The target was CST complex subunit TEN1 from Paramuricea clavata.

Target sequence: MASKEESEKTADVKYCQILSINEINSACLLYEDRAIRTWGKVISHDIHTQQAIVMDDAGEKLSVNTANIEPYGFTLGLYYNLIGDMVKSEKSIMTLQVRTVTCIDELDIDLFVKALELRRKFLNEKVT

Starting antibody Fv, numbered sequentially along each chain: VH: QVQLVQSGAEVKKPGSSVKVSCKASGGSSSLSAASWVRQAPGQGLEWMGGINAYFDDVNYAQKFQGRVTITADESSAYMELSSLRSEDTAVYYCATGAYSYNPRLFDYWGQGTLVTVSS VL: DIQMTQSPSTLSASVGDRVTITCRASQNIYSILAWYQQKPGKAPNLLIYKADALLTGVPSRFSGSGSGTEFTLTISSLQPDDLATYYCQQAYSYLTFGQGTKVEVK

Folding the sequences together gives this model.
């Protein structure tokens, strides 16, 4: 029996959450072991430690484990879309263990945020 | 699980400085992020600033910019307030979050430190 | 500078009453809002974060709602243990607390 754990992971992928870094950091207790899609500016990347730091426009930072995508050529200062799982790392630091990254155009971020707001409104109307 | 223990009450004269400490223990004894919040007698809560040592970030509320200094080491955070006035009489709290790097959501609080500025 | 305005400032209610406290932000803070309870002589306790998520161990009679600029904390049936001052707090840009709402028993 695979089990409960496999079943729960499949259900969680079905409900992958799209969250800003600010939203993740304001409620990170909710997101341990959850599949998350977020976005932000990559401000550091260390290939040897397999770590990156991503920052939103408000200055909120997210630790990113890049082991699954290395070697990867981040351009510092550019925006990326990141998909992965939130995990608790050493010293209880919540880290996005990333599976997929995509460089995104800064101008497309405004459109993406508006689309996300509409998606959230549409889903709420369907659930009522 | 995480416990925050603050230094004891202080009585200070106007124009002086005070340094309040906050030490984490229990659970993980690491304190990589902390905020300082004060409360004057009979008044509400006021955020002063916070530090995230993991990212090397320090932020201060504009009201306290230039008078407050917040630092941290692995298990402790410190807040120093200079040029004290009588209106700085308050209980000073340190606070942190469950995952220690989130200084903006406070599910762990110290016991508070009363600082009295006599004038 | 995001201003957080709570109403009412003081609320008198009977045990068993439904109590509602509102908090308004001066600009959009999405859902990045928390509610705290503070009893006299004690540090605040976190009740709700992300506008509507209950912290583990908080009684289910507490609930939160809202997004954007308007938020509500509700106590469905007031208990004597709920006599306290309640604060909202935004964390979208820096940190700002509301001025507090003191809940008293009639």
């Amino acid at each position: 029996m695979a089990s409960k754990e496999e079943s729960e992971k499949t259900a969680d992928v079905k409900y992958c959450q799209i969250l800003s870094i600010n939203e993740i950091n304001s409620a990170c207790l909710l997101y341990e072991d959850r599949a998350i899609r977020t976005w932000g500016k990559v401000i550091s990347h260390d290939i040897h430690t397999q770590q990156a730091i991503v920052m939103d426009d408000a200055g909120e930072k997210l630790s990113v484990n890049t082991a699954n995508i290395e070697p990867y050529g981040f351009t510092l200062g550019l925006y990326y879309n990141l998909i992965g799982d939130m995990v608790k790392s050493e010293k209880s630091i919540m880290t996005l263990q990333v599976r997929t990254v995509t460089c995104i155009d800064e101008l497309d971020i405004d459109l993406f945020v508006k689309a996300l707001e509409l998606r959230r409104k549409f889903l709420n109307e369907k659930v009522t | 699980q995480v416990q925050l223990v603050q230094s004891g009450a202080e009585v200070k004269k106007p124009g002086s400085s005070v340094k309040v400490s906050c030490k984490a223990s229990g659970g993980s004894s690491s304190l990589s992020a902390a905020s300082w919040v004060r409360q004057a007698p009979g008044q509400g809560l006021e955020w002063m600033g916070g530090i995230n040592a993991y990212f090397d970030d320090v932020n201060y509320a504009q009201k306290f910019q230039g008078r407050v200094t917040i630092t941290a080491d692995e298990s402790s955070a410190y807040m120093e307030l200079s040029s004290l006035r009588s209106e700085d009489t308050a209980v000073y709290y340190c606070a942190t979050g469950a995952y220690s790097y989130n200084p903006r959501l406070f599910d762990y609080w110290g016991q508070g430190t009363l600082v009295t500025v006599s004038s | 500078d995001i201003q957080m305005t709570q109403s009412p400032s003081t609320l008198s209610a009977s045990v068993g009453d439904r109590v509602t406290i509102t908090c308004r932000a001066s600009q959009n803070i999405y859902s990045i809002l928390a509610w705290y309870q503070q009893k006299p002589g004690k540090a605040p306790n976190l009740l709700i974060y992300k506008a509507d998520a209950l912290l583990t161990g908080v009684p289910s009679r507490f609930s939160g709602s809202g997004s954007g600029t308007e938020f509500t904390l509700t106590i469905s049936s007031l208990q004597p243990d709920d006599l306290a001052t309640y604060y909202c707090q935004q964390a979208y840009s820096y940190l700002t607390f509301g001025q507090g709402t003191k809940v008293e028993v009639k």

All structures and binding outcomes here were predicted, with no experimental measurement behind them.

The first variant carried heavy-chain F55→D and was predicted to bind more weakly than the starting design, which remained the reference. In CDR-H2, the phenylalanine had rested against target I53, K61, L62 and S63. The aspartate could not be placed reliably, but a small charged group was probably a poor substitute for a ring on this partly nonpolar surface.

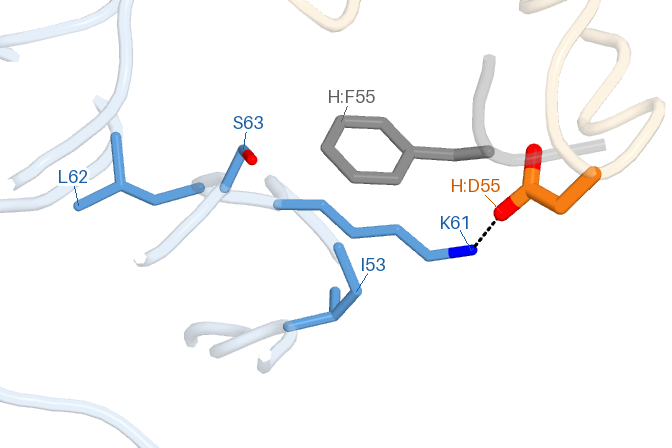
Heavy-chain F55→D beside target I53, K61, L62 and S63, with the old side chain in gray, the new one in orange and target residues in blue. In every panel, a dashed line is a polar contact in that particular model; some don't hold up in repeat predictions, and the text doesn't count them.

Heavy-chain Y101→N, in CDR-H3, came out far ahead in the prediction and became the reference. Like the tyrosine, the asparagine lay against target I93 and M94 and hydrogen-bonded to the M94 backbone. Elsewhere, heavy-chain L105 gained contact with target L29. The smaller side chain may have let the loop settle more comfortably, although such similar contacts hardly explained the size of the gain.

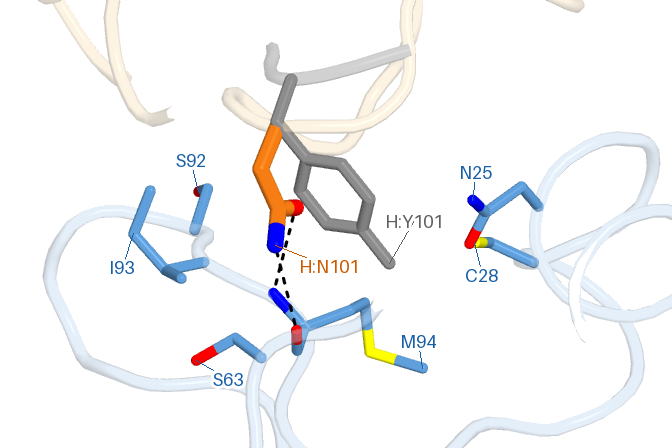
Heavy-chain Y101→N among target N25, C28, I93 and M94.

Combining heavy-chain Y54→Q and F55→W gave weaker predicted binding, and neither mutation was kept. The glutamine preserved the tyrosine's hydrogen bond to target S63 and its contact with I93, but no longer packed against S63. The tryptophan held on to target I53 and K61 while losing L62 and S63, and heavy-chain L105 came away from target L29. The pair seemed to fit the target's strands less closely.

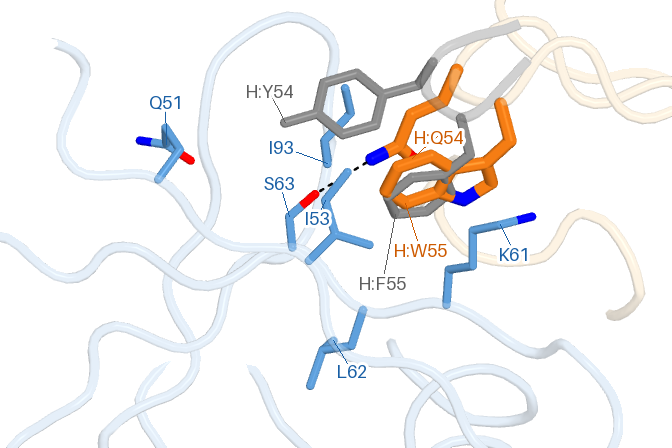
Heavy-chain Y54→Q and F55→W with target I53, K61, L62, S63 and I93.

A variant with heavy-chain S100→D and L105→F, both in CDR-H3, underperformed badly in silico and was dropped. The serine had hydrogen-bonded to the target K91 backbone and formed a backbone-to-backbone bond with target S92. The aspartate did neither and only grazed target N25 and C28. At position 105, contact shifted from target L29 to S26. Losing the loop's hydrogen bonds was a plausible cause, though the mutations were not tested separately.

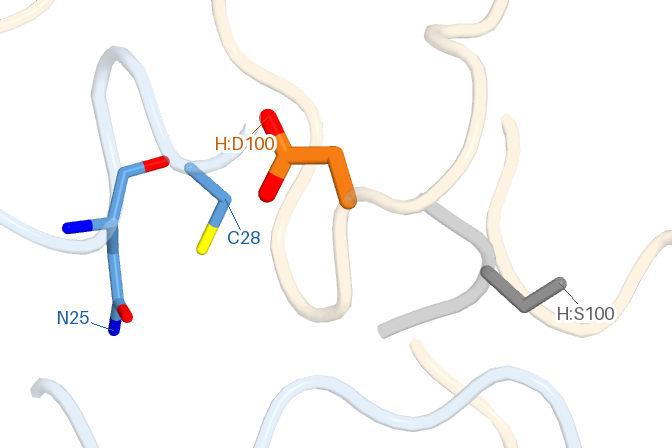
Heavy-chain S100→D near target N25 and C28, with the old binder overlaid on the new pose.

Heavy-chain Y54→L left predicted binding about the same, so the reference stood. The leucine still met target I93 but gave up both the hydrogen bond and the packing at target S63. This suggested that the CDR-H2 tyrosine's hydroxyl and ring were dispensable.

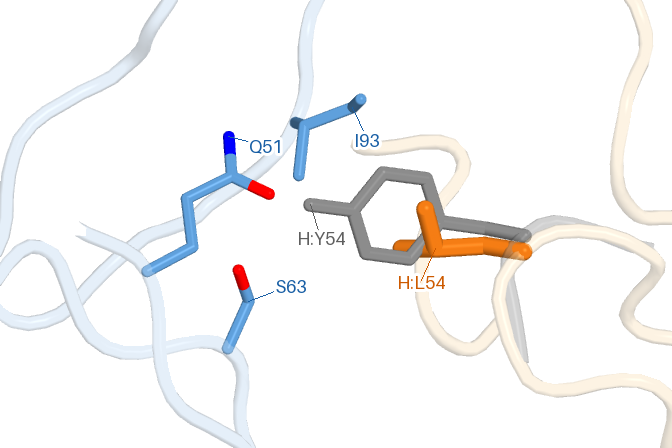
Heavy-chain Y54→L beside target Q51, S63 and I93.

Heavy-chain N102→A with light-chain Y92→F finished level with the reference in the prediction and was not carried forward. The alanine only brushed target N25, against which the asparagine had packed. In CDR-L3, residue 92 bonded to target N22 through its backbone, an interaction that survived removal of the side-chain hydroxyl.

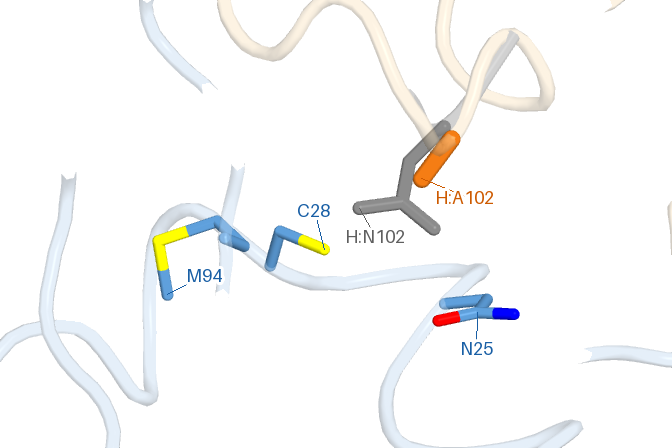
Heavy-chain N102→A with target N25, C28 and M94.

With heavy-chain N101→F, predicted binding was far weaker, and the asparagine stayed. It had packed against target I93 and M94 and bonded to the M94 backbone, whereas the phenylalanine variant gave no trustworthy bound arrangement. A phenyl ring cannot supply that hydrogen bond. Yet tyrosine had made the bond and still trailed asparagine by a wide margin, so the site appeared to prefer a side chain that was compact as well as polar.

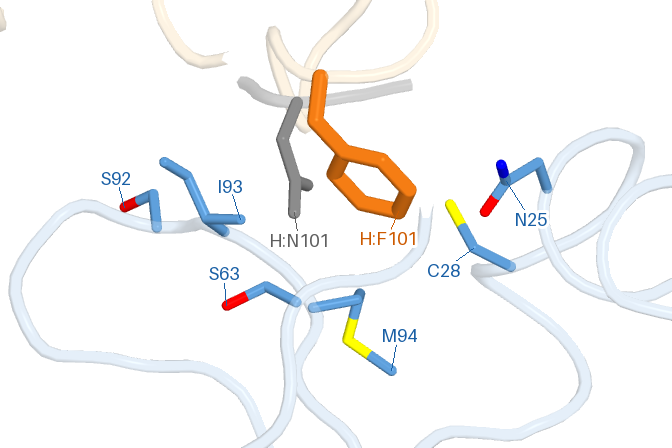
Heavy-chain N101→F among target N25, C28, I93 and M94.

The variant pairing heavy-chain S100→L and N102→S was predicted to bind more tightly and became the reference. The leucine gave up the serine's bond to target K91, kept the backbone bond with S92 and added nonpolar contact with I93. Residue 102 traded packing against target N25 for a hydrogen bond to E60. Nearby, heavy-chain N101 gained contact with target N25 and C28, and heavy-chain R104 bonded to the target N22 backbone, while heavy-chain Y54 and L105 lost their packing against target S63 and L29, respectively. CDR-H3 may have sat better overall, but neither mutation could be credited alone.

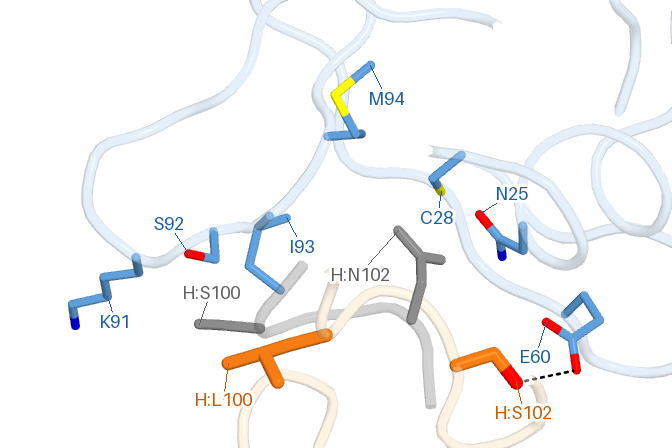
Heavy-chain S100→L and N102→S with target N25, E60, K91, S92 and I93.

Light-chain Y49→I and A91→L together outperformed the reference in silico, and both were carried forward. At framework position 49, isoleucine covered target A27, L29 and L30, as tyrosine had. In CDR-L3, the alanine had scarcely reached target N22, while the longer leucine packed against S26. Heavy-chain F55 exchanged target L62 for I93, and heavy-chain S102 gained a bond to the target N25 backbone. Heavy-chain D57 lost its packing against target K61, and heavy-chain Y99 its bond to target E32. The two aliphatic side chains may jointly have matched the target's largely helical patch better.

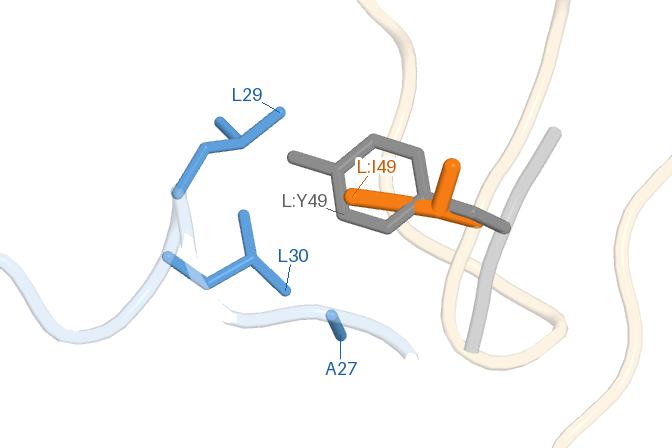
Light-chain Y49→I beside target A27, L29 and L30.

Heavy-chain A98→V made no appreciable difference to predicted binding and was left out. Both residues sat at the edge of contact with target S92, so the added bulk in CDR-H3 apparently had little to press against. The bond from heavy-chain Y99 to target E32 returned without evident benefit.

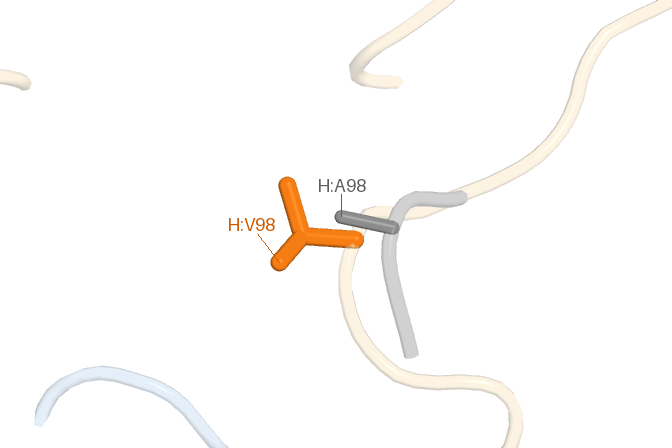
Heavy-chain A98→V, with no target residue near enough to be drawn.

The prediction for heavy-chain L100→Y roughly matched the reference, which kept its leucine. Packing moved from target I93 to S92, the backbone bond with S92 persisted, and heavy-chain F55 lost a backbone bond to target K61. Position 100 seemed to accept quite different uncharged side chains while its backbone stayed paired with the target.

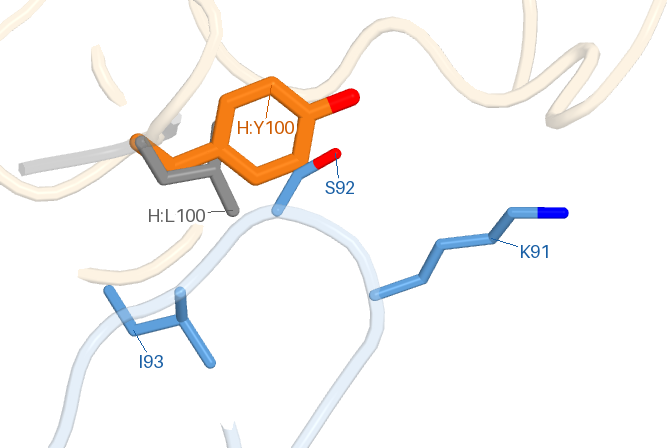
Heavy-chain L100→Y alongside target K91, S92 and I93.

Heavy-chain S102→L with light-chain I49→R came out far behind in the prediction and was discarded. The leucine replaced a hydrogen bond to the target N25 backbone with packing against N25, C28 and M94. Its neighbor, heavy-chain N101, lost its bond and packing with target N25, and heavy-chain F55 left target I93. The arginine touched target A27, L29 and L30 as isoleucine had, but brought a charge to that nonpolar patch. Either this mismatch or crowding in CDR-H3 could have outweighed the contacts gained elsewhere with target S63, E32 and E60.

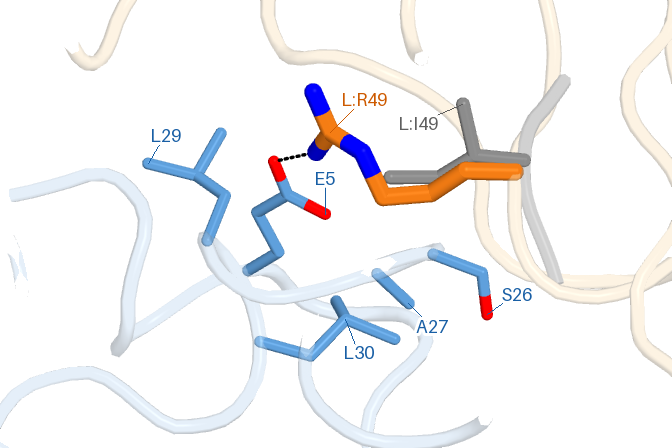
Light-chain I49→R with target S26, A27, L29 and L30.

After heavy-chain Y99→F, predicted binding was essentially unchanged, and the tyrosine was retained. Both rings lay against target C28, L29, K88 and M94, implying that this CDR-H3 position had little need of the hydroxyl.

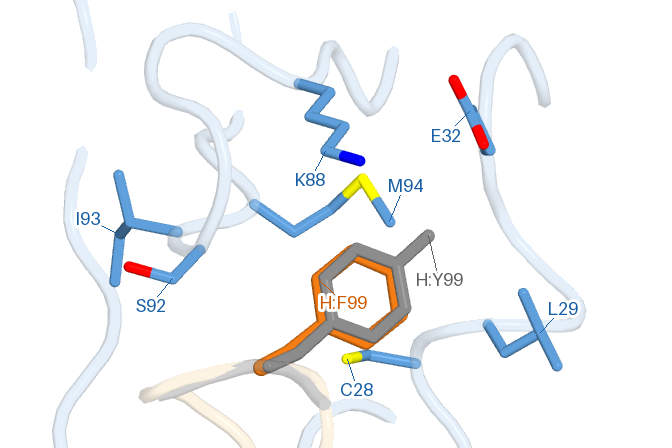
Heavy-chain Y99→F among target C28, L29, E32, K88 and M94.

Heavy-chain S102→N plus light-chain I32→L performed on a par with the reference in silico and was not adopted. The asparagine kept the bond to the target N25 backbone and added packing there, while heavy-chain N101 lost its hold on that residue. In CDR-L1, the leucine retained target N22 and S26 but lost E23. Heavy-chain F55 shifted from target I93 back to L62 and S63, and heavy-chain Y99 regained its bond to target E32. These exchanges may have canceled out.

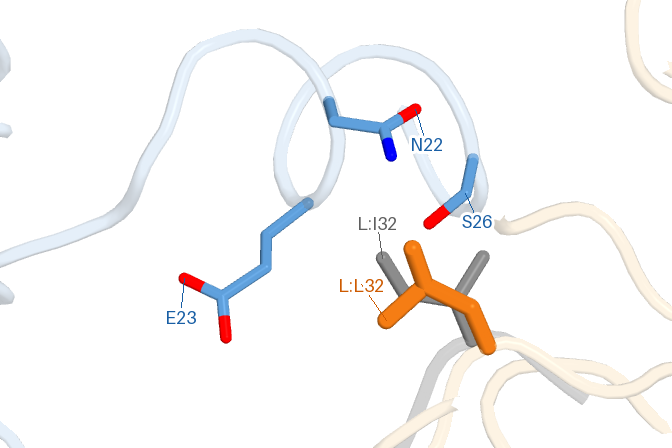
Light-chain I32→L beside target N22, E23 and S26.

A variant with heavy-chain L105→Y and light-chain Y30→D was predicted to bind about as tightly as the reference and did not replace it. Where the leucine had skimmed target S26 and A27, the new tyrosine packed against both and bonded to the backbone of C28 and L29. Light-chain residue 30, however, lost its hydrogen bond and packing with target E117 and placed a negative charge near target E23. Heavy-chain S102 switched its bond from target N25 to E60, and heavy-chain Y99 bonded to target E32. A gain at position 105 may have been offset by a cost at position 30, but neither was isolated.

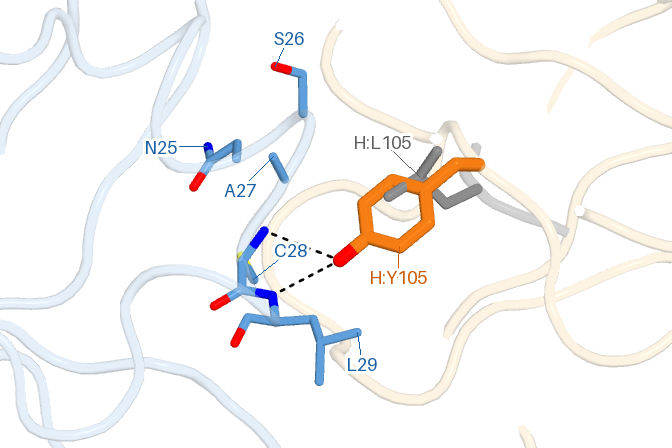
Heavy-chain L105→Y with target S26, A27, C28 and L29.

The best design carried heavy-chain S100→L, Y101→N and N102→S with light-chain Y49→I and A91→L. Its interface was modeled with confidence, and it was predicted to bind far more tightly than the starting Fv.

Final sequence: VH: QVQLVQSGAEVKKPGSSVKVSCKASGGSSSLSAASWVRQAPGQGLEWMGGINAYFDDVNYAQKFQGRVTITADESSAYMELSSLRSEDTAVYYCATGAYLNSPRLFDYWGQGTLVTVSS VL: DIQMTQSPSTLSASVGDRVTITCRASQNIYSILAWYQQKPGKAPNLLIIKADALLTGVPSRFSGSGSGTEFTLTISSLQPDDLATYYCQQLYSYLTFGQGTKVEVK

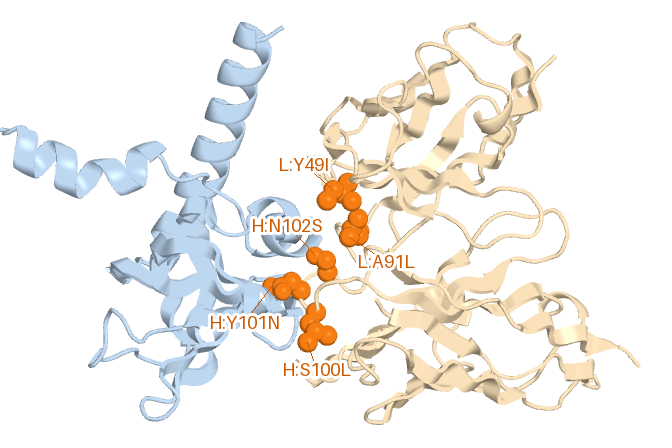
The whole final complex, with the target in pale blue, the binder in pale orange and side chains that differ from the start as orange spheres.

The predictions favored a CDR-H3 that bridged target N25 to L29 and S92 to M94. The clearest preference was for a compact, polar asparagine at heavy-chain 101, bonded to the target M94 backbone. Around it, either tyrosine or phenylalanine served at 99, leucine or tyrosine at 100 with the backbone bond to target S92 intact, and a small residue at 102. Phenylalanine was favored at heavy-chain 55, while 54 tolerated leucine, and heavy-chain D57 and R104 supplied salt bridges to target K61 and E60, respectively. Aliphatic residues at light-chain 49 and 91 were favored as a pair against target S26 to L30.

The predictions argued against an aromatic ring at heavy-chain 101 and aspartate at heavy-chain 55. They also disfavored three pairs whose members were never tested alone: heavy-chain Y54→Q with F55→W, heavy-chain S100→D with L105→F, and heavy-chain S102→L with light-chain I49→R. No variant that added a charge came out ahead in the prediction.